# Side-chain recognition between a nanobody and a tyrosine recombinase

The target was a tyrosine recombinase from Enterobacterales, or possibly one domain of it.

Target sequence: MPNRRYLTESEVHRLLVAAKQGRNPERDCCLIWMCYIHGCRVSEISHWRLSDVDFASECIYIHRLKNGFSTIHPLYPIEKEVLFSWIAKRSSYKNAESDWVFLSRNGNRISRQVMTPTY

Starting nanobody, numbered sequentially along the chain: QVQLQESGGGLVQAGGSLRLSCAASRSDFSSILWNWYRQPPGMQRELVATIISGGTTRYADSVKGRFTISRDRARNTVYLQMNSLKPEDTGVYYCNALITLYSTGRTSYYWGQGTQVTVSS

Here is the predicted structure of the unmutated complex.
């Protein structure tokens, strides 16, 4: 049976290059970095809420998709950089008042699909 | 509750200048970023300028080189300096901030009530 693997550094680089050429570079770069650092799927990160981010303490409360306990994760420097870049751009998206960290251009919570490398 | 209040709007001739201010009612929070939005008559609200806690700024293309966003941490106030104003800059200007409350650790947006800017030709 195939096993899911974490992204390699090379896979992350290719995804970041592609994201920078896309329609939502700040959002997608942030998403890629969060998946890489936390070992999370897009489906998990798509449920992150602004209300769960403590920027003063530089941490985020991550809920498990299955009814489990929330875990506290530090925000490393690269995460802060890409998150701040995305959040600044996010102010121009529809429904920017939403609590979802990651928005589609239509102002909805993003859907999964893009983070699995195809090489 | 954190309350934001804009001031400094008014009527100005084209080519003129105005400085908008946005003051927060309290200081028991960490601000992550501040925005100025505007809503032209009969149009949707649009982002004008952003300043992030580290000082980086971003501007809409329509205002680059004419508008400057800045922050005075001591006065807990954000400014929008608007130069070379045009009639198309007319609208209600809103400040907005993404804020983490120290008491809860929760992050949310807060909005001001808006200030009218009218640029006559």
């Amino acid at each position: 049976m195939p096993n899911r693997r974490y992204l390699t550094e090379s896979e992350v680089h290719r995804l970041l290059v592609a994201a920078k050429q896309g329609r939502n570079p700040e959002r997608d770069c942030c998403l890629i970095w969060m998946c890489y650092i936390h070992g999370c799927r897009v489906s998990e990160i798509s449920h992150w809420r602004l209300s769960d981010v403590d920027f003063a303490s530089e941490c985020i409360y991550i809920h498990r998709l299955k009814n489990g306990f929330s875990t506290i994760h530090p925000l490393y420097p690269i995460e802060k950089e890409v998150l701040f870049s995305w959040i600044a751009k996010r102010s121009s998206y529809k429904n920017a008042e939403s609590d979802w960290v990651f928005l589609s251009r239509n102002g909805n919570r993003i859907s999964r699909q893009v983070m699995t490398p195809t090489y | 509750q954190v309350q934001l209040q804009e001031s400094g709007g008014g009527l100005v001739q084209a080519g003129g200048s105005l400085r908008l201010s946005c003051a927060a009612s309290r200081s028991d929070f960490s601000s992550i970023l501040w925005n100025w939005y505007r809503q032209p008559p009969g149009m949707q609200r649009e982002l004008v300028a952003t300043i992030i806690s580290g000082g980086t700024t971003r501007y809409a293309d329509s205002v680059k080189g004419r508008f400057t966003i800045s922050r005075d941490r001591a006065r807990n106030t954000v400014y929008l300096q608007m130069n070379s104003l045009k009639p198309e800059d007319t609208g209600v200007y809103y400040c907005n901030a993404l804020i983490t409350l120290y008491s809860t650790g929760r992050t949310s947006y807060y909005w001001g009530q808006g200030t009218q800017v009218t640029v006559s030709s």

All structures and outcomes described here came from computational prediction and assessment of the interface, and none was measured.

## Trial 1: T56G

T56G removed the side chain of Thr56, in the binder's CDR2 loop, which had no consistent contact with the target. Predicted binding was essentially preserved, and the starting design remained the parent sequence. Gly56 also lacked a steady partner, and the binder's Arg58 no longer lay near the target's Lys89. The threonine probably contributed little to recognition.

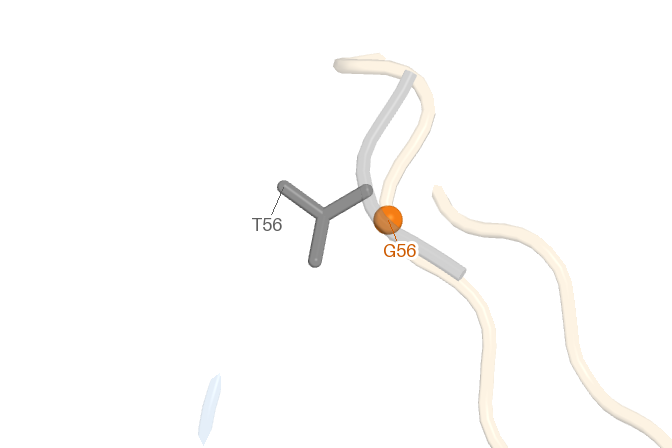
T56G is shown with the old side chain in gray and the new residue in orange; target residues, blue in other close-ups, are too distant to appear. Each close-up shows one of several predicted models, with close polar atoms joined by dashes; the description keeps to bonds found in a majority of the models.

## Trial 2: G105K/Y109R

G105K/Y109R placed two positive charges in the binder's CDR3. Gly105 had grazed the target's Ser51, Val53 and Asp54, while Tyr109 had rested against the target's Leu50 and Glu97 and hydrogen-bonded to its Arg90. In the predictions, the pair appeared to compromise binding severely. No reliable complex emerged. Losing the ring and placing a cation near Arg90 may both have been costly, although Lys105 could have shared the blame.

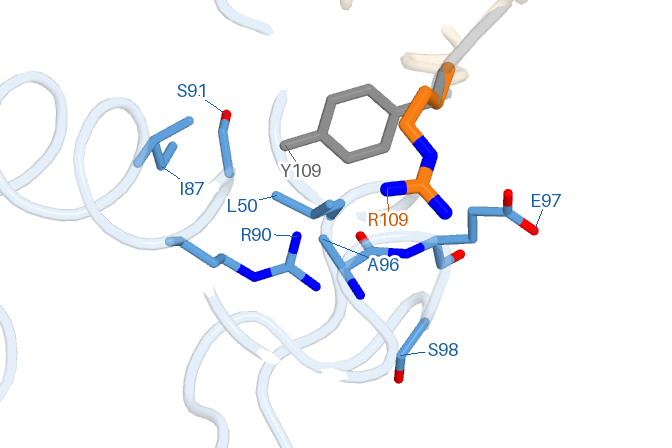
Y109R is overlaid on the parent pose, with target residues including Leu50, Arg90 and Glu97.

## Trial 3: S53Y/T100L

S53Y/T100L enlarged two binder residues: Ser53 in CDR2, which had brushed the target's Phe84, and Thr100 in CDR3, which had lain against the target's Asp54. In short, much worse binding was predicted. The variant could not be placed with confidence. Leucine may have been a poor neighbor for a carboxylate, or the tyrosine may have lacked room.

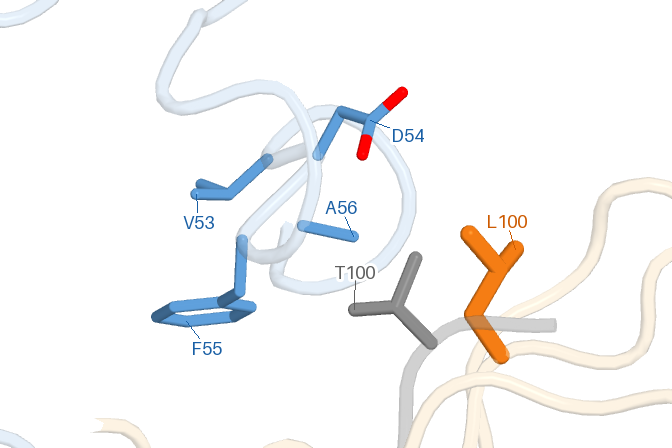
T100L is shown with the target's Val53, Asp54, Phe55 and Ala56.

## Trial 4: N35Q

N35Q lengthened the binder's Asn35, a CDR1 residue that had hydrogen-bonded to the target's Ser91. The variant's affinity was estimated to be lower than that of the parent sequence, and its binding geometry was uncertain. Because glutamine carries the same amide one methylene farther out, the result suggested that the reach of the group mattered here.

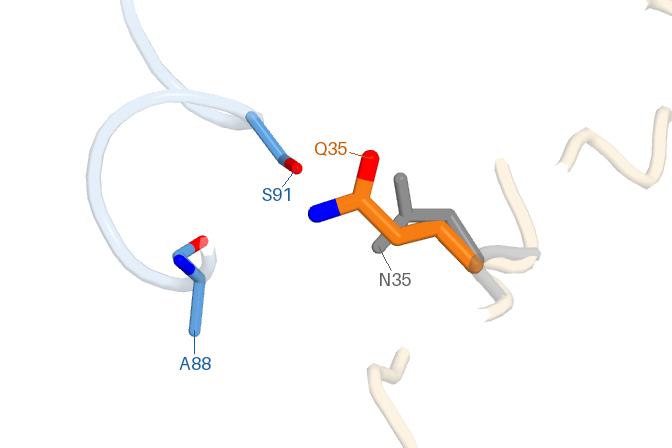
N35Q is overlaid on the parent pose beside the target's Ala88 and Ser91.

## Trial 5: Y102F/Y109R

Y102F/Y109R altered two tyrosines in the binder's CDR3. Tyr102 had touched the target's Ala56, and Tyr109 its Leu50, Arg90 and Glu97. The model expected binding to fall sharply, and it gave no dependable arrangement of the chains. Arg109, shared with trial 2, was the likelier cause, although loss of the hydroxyl at position 102 was not tested alone.

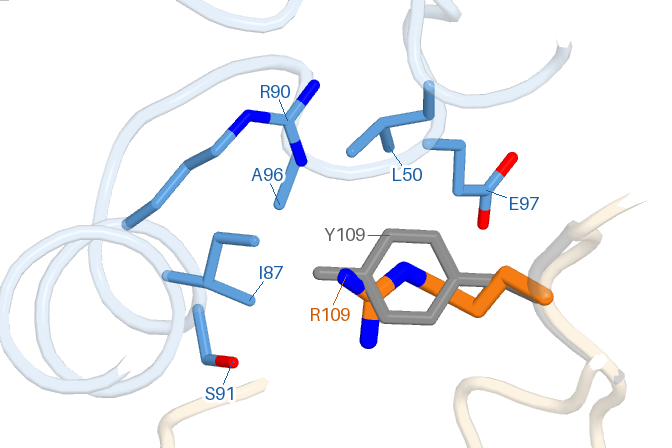
Y109R is superposed on the parent pose near the target's Leu50, Arg90 and Glu97.

## Trial 6: S30A/L98W

S30A/L98W removed a hydroxyl from the binder's CDR1 and added an indole to its CDR3. Ser30 had contacted the target's Ala56, and Leu98 had leaned on Ile87 in a target helix. Computed affinity worsened greatly. New contacts could not be assigned. Tryptophan may have been too bulky for the space beside the helix, but its effect could not be separated from that of the alanine.

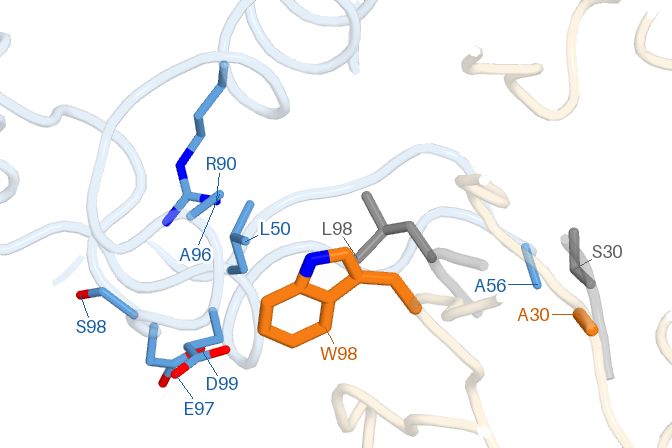
S30A/L98W is shown with target residues including Leu50, Ala56, Arg90 and Glu97.

## Trial 7: T100A

T100A trimmed the binder's Thr100, the CDR3 neighbor of the target's Asp54. Predicted binding was impaired, and the position of the nanobody became uncertain. Alanine lacks both the hydroxyl and the methyl branch of threonine. Taken with the leucine variant of trial 3, this suggested that a compact, partly polar side chain suited this part of the target loop.

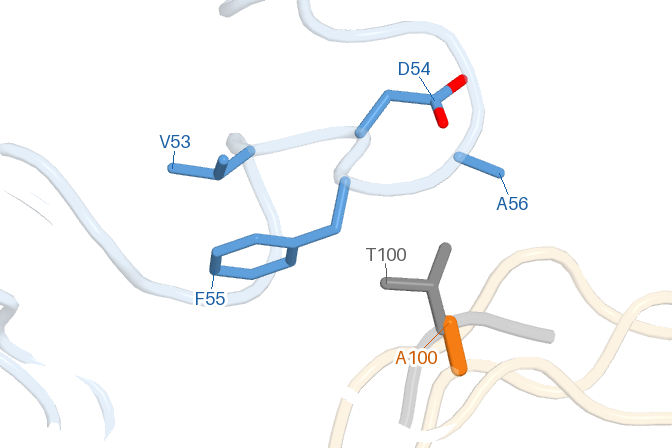
T100A appears beside the target segment from Val53 to Ala56.

## Trial 8: Y109L

Y109L put an aliphatic side chain in place of the binder tyrosine that had met the target's Leu50, Arg90 and Glu97. According to the calculations, it appeared to weaken binding greatly. No convincing bound structure was obtained. Hydrophobicity alone seemed insufficient, since leucine offers neither a flat ring nor a side-chain hydrogen bond.

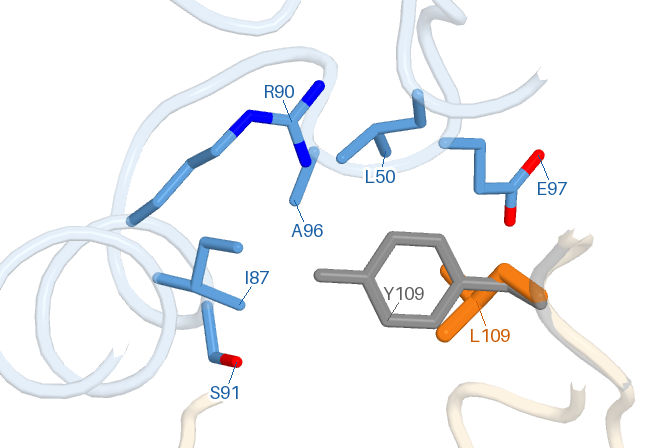
Y109L is laid over the parent pose, with the target's Leu50, Arg90 and Glu97 among the residues drawn.

## Trial 9: L33Y

L33Y introduced a phenol ring at the binder's Leu33, a CDR1 residue that had nestled against the target's Ile87 and Ala88. The prediction, in brief, was much poorer binding. The new contacts were unresolved. A helix surface has little freedom to yield, and it plausibly could not accommodate a longer, more rigid side chain at this point.

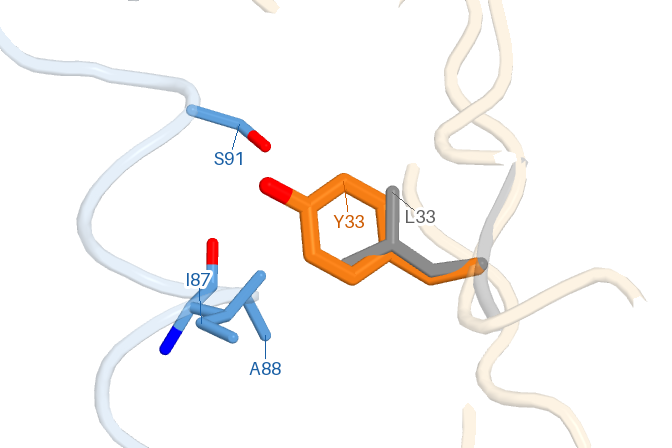
L33Y is overlaid on the parent pose next to the target's Ile87, Ala88 and Ser91.

## Trial 10: R58D

R58D reversed the charge of the binder's Arg58, in CDR2, which had stood near the similarly charged Lys89 of the target. Affinity was estimated to be close to that of the parent sequence, and the substitution was not retained. Asp58 did form a salt bridge with Lys89. Such pairs can yield little net benefit, because both charges give up favorable interactions with water, and that may have applied here.

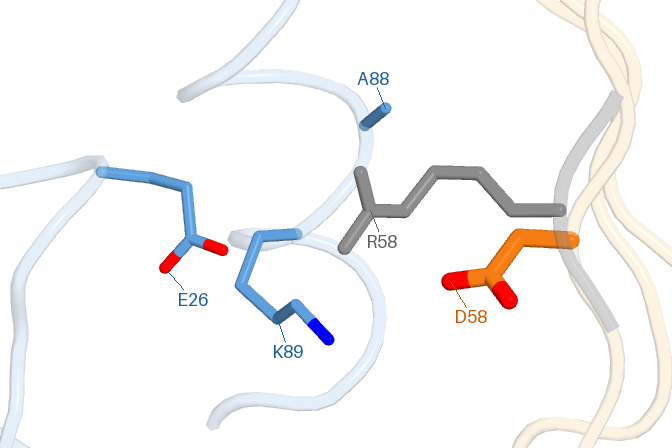
R58D is shown with the target's Glu26, Ala88 and Lys89.

## Trial 11: L33P/R106G

L33P/R106G replaced the binder's Leu33, which had adjoined the target's Ile87 and Ala88, and its CDR3 residue Arg106, which had touched the target's Ser51. Binding was expected to drop steeply, and the model settled on no trustworthy complex. Proline restricts a backbone and glycine loosens it, so either could have disturbed a loop as well as removing contact surface.

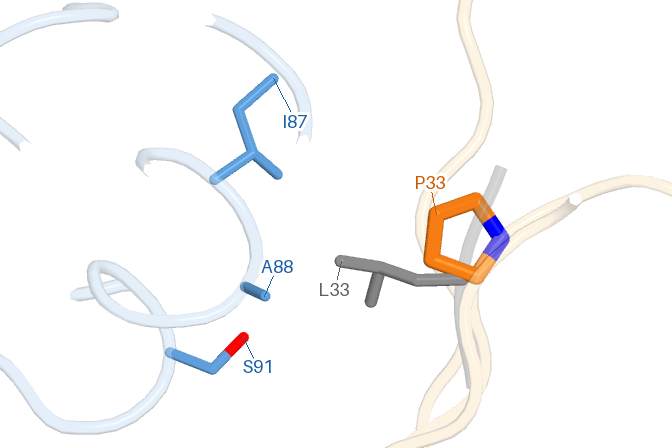
L33P is superposed on the parent pose with the target's Ile87, Ala88 and Ser91.

## Trial 12: I32L/R106K

I32L/R106K made two conservative changes in the binder. Ile32, in CDR1, had sat against the target's Phe55 and Phe84, and Arg106 against its Ser51. Modelled affinity worsened, with no well-defined binding mode. Since hydrophobicity and charge were largely conserved, side-chain shape probably mattered at one or both positions.

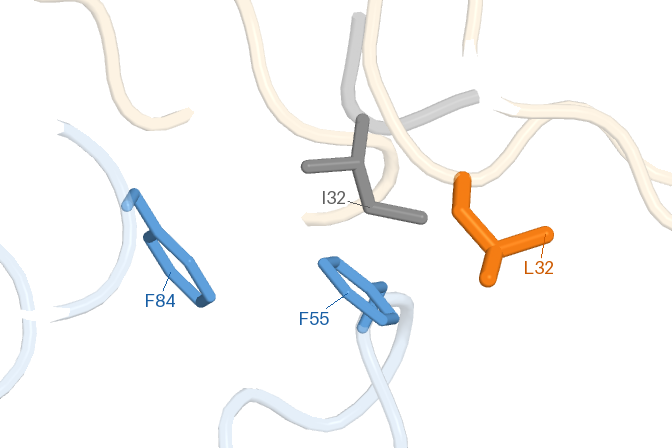
I32L is shown with the target's Phe55 and Phe84.

## Trial 13: R106N/T107N

R106N/T107N installed adjacent asparagines in the binder's CDR3. Arg106 had contacted the target's Ser51, while Thr107 had lain against the target's Phe55 and hydrogen-bonded to the backbone of its Val53. Predicted binding was severely impaired. The chains could not be reliably positioned. Threonine's pairing of a hydroxyl with a methyl group may have been hard to replace, although neither substitution was isolated.

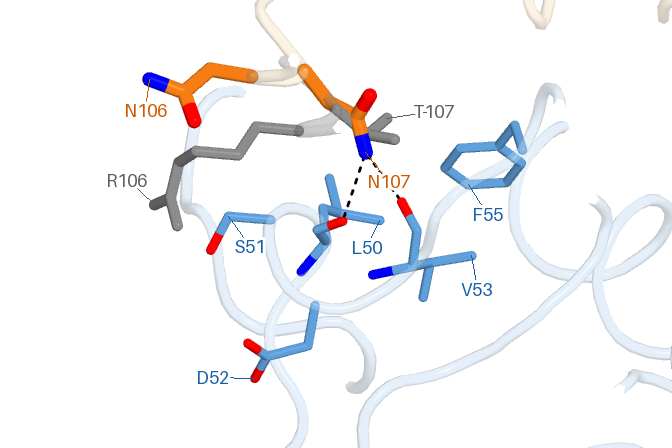
R106N/T107N is drawn with target residues including Ser51, Val53 and Phe55.

## Trial 14: Y109W

Y109W enlarged the ring of the binder's Tyr109, which had covered the target's Leu50 and Glu97 and hydrogen-bonded to its Arg90. In the model, the substitution appeared to compromise binding. Trp109 kept both packing partners but hydrogen-bonded instead to the backbone of the target's Ala96, and the binder's Leu98 gained a contact with Leu50. The loss was milder than with Y109L, suggesting that an aromatic ring supplied part of what the site required.

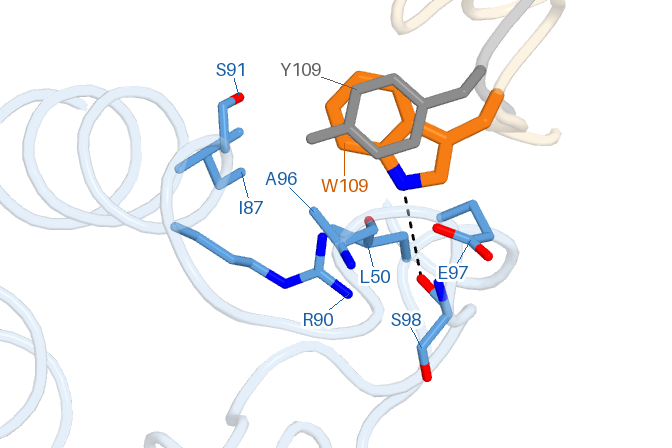
Y109W is shown among target residues including Leu50, Arg90, Ala96 and Glu97.

## Trial 15: I32Y

I32Y placed an aromatic ring where the binder's Ile32 had met the target's Phe55 and Phe84. Put briefly, far weaker binding was predicted. No credible pose was found. Although aromatic rings often associate favorably, the space beside these phenylalanines was probably too confined for tyrosine.

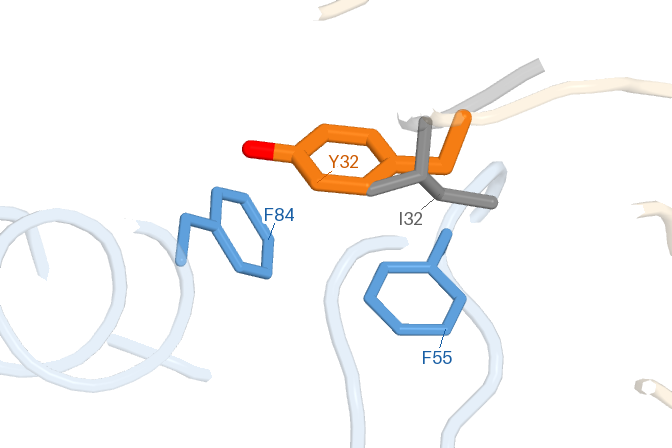
I32Y appears beside the target's Phe55 and Phe84.

## Trial 16: I32V/R58I

I32V/R58I shortened the binder's Ile32, which had touched the target's Phe55 and Phe84, and removed the charge of the binder's Arg58, near the target's Lys89. The variant's affinity was estimated to be higher than that of the parent sequence, which it replaced. Val32 retained both phenylalanine contacts, and Ile58 only skimmed the target's Ala88. A smaller residue that kept its beta branch may have fitted better, or relief of charge repulsion may have helped, although charge reversal had made little difference in trial 10. Neither substitution could be credited alone.

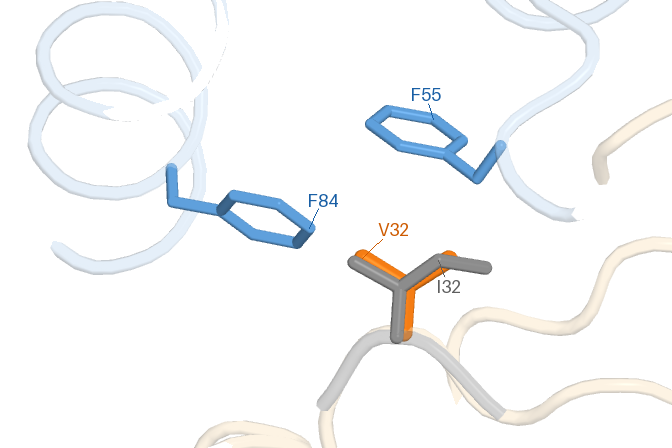
I32V is drawn with the target's Phe55 and Phe84.

## Trial 17: S30I

S30I, made on the I32V/R58I background, replaced the small polar binder residue that had contacted the target's Ala56. The model expected binding to rise, and this variant became the parent sequence. Ile30 kept that contact and also reached the target's Phe55. The gain probably came from covering more of the nonpolar surface of this target loop.

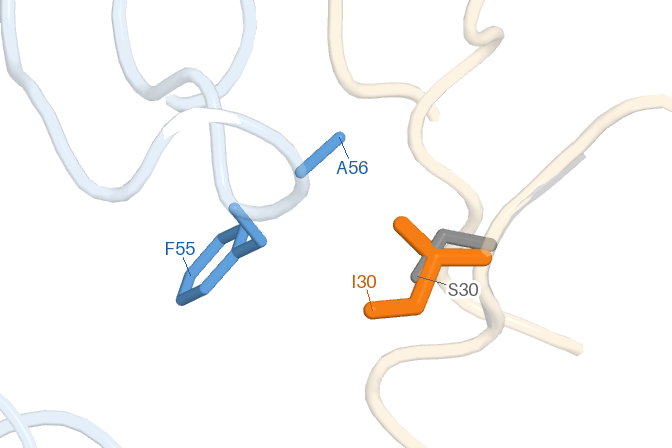
S30I is shown with the target's Phe55 and Ala56.

## Trial 18: I30Y

I30Y exchanged the binder's new isoleucine, which had rested on the target's Phe55 and Ala56, for tyrosine. Computed affinity improved, and Tyr30 was carried into the parent sequence. It touched the same target residues, so the contacts alone did not explain the gain. A broad ring may have covered them more fully.

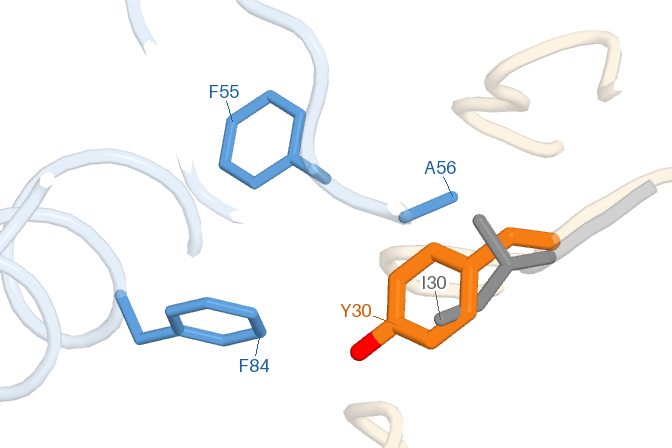
I30Y is shown with the target's Phe55, Ala56 and Phe84.

## Trial 19: Y109K

Y109K substituted a flexible cation for the binder's Tyr109, which in this parent sequence had lain against the target's Leu50, Ala96 and Glu97 and hydrogen-bonded to its Arg90. Predicted binding was greatly impaired, and tyrosine was kept. Lys109 hydrogen-bonded to the Ala96 backbone, but it lost the ring's packing and brought its charge close to Arg90. Those costs probably outweighed the new bond.

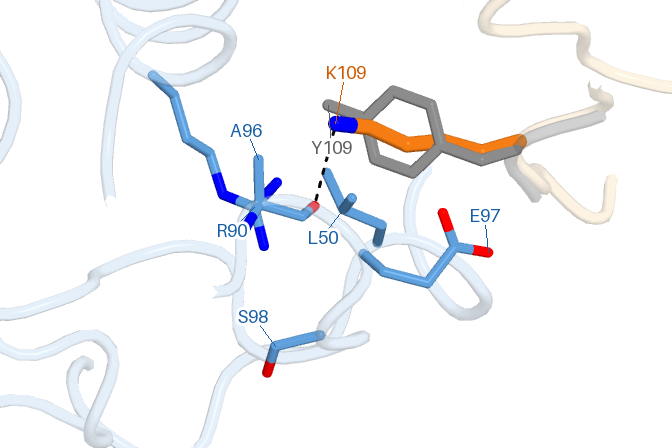
Y109K is drawn with target residues including Leu50, Arg90, Ala96 and Glu97.

## What the predictions favored

The best design was that of trial 18, S30Y/I32V/R58I. It had a confidently modelled interface and was predicted to bind far better than the starting nanobody.

Final sequence: QVQLQESGGGLVQAGGSLRLSCAASRSDFYSVLWNWYRQPPGMQRELVATIISGGTTIYADSVKGRFTISRDRARNTVYLQMNSLKPEDTGVYYCNALITLYSTGRTSYYWGQGTQVTVSS

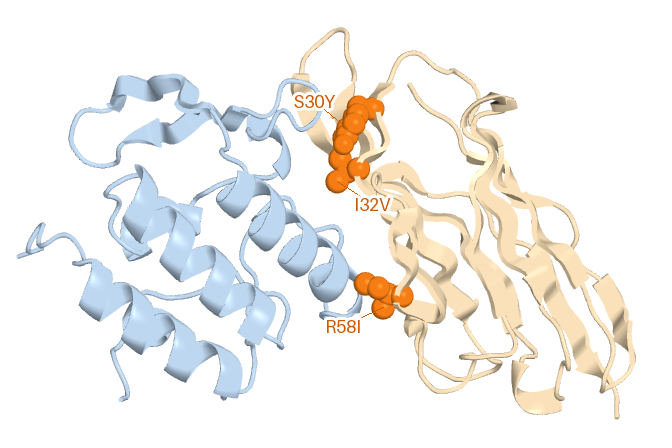
The final complex is shown with the target in pale blue, the binder in pale orange and the side chains that differ from the start as orange spheres.

The predictions favored closely fitted nonpolar contact around the target's Phe55, Ala56 and Phe84. Binder position 30 did best with tyrosine, followed by isoleucine, whereas position 32 appeared to need a small, beta-branched residue. Valine there was favored together with isoleucine at position 58. Along the target loop from Val53 to Ala56, the binder retained Thr100 and Tyr102 for packing and Thr107 for both packing and a backbone hydrogen bond.

Against the target helix bearing Ile87, Ala88 and Ser91, the preferred binder residues were an aliphatic Leu33 and the short amide of Asn35. The binder's framework added contacts from Tyr37 and Leu47 at that helix, and from Trp111 at the target's Glu97, though none of these was varied. At binder position 109, tyrosine outperformed every replacement tried, probably because it combined a ring against the target's Leu50 and Glu97 with a hydrogen bond to its Arg90.

The predictions argued against tyrosine at binder positions 32 and 33, a longer amide at 35, truncation at 100, and above all a cationic or aliphatic residue at 109. They also disfavored Pro33, Trp98 and changes at 106 and 107, although that evidence came only from paired substitutions.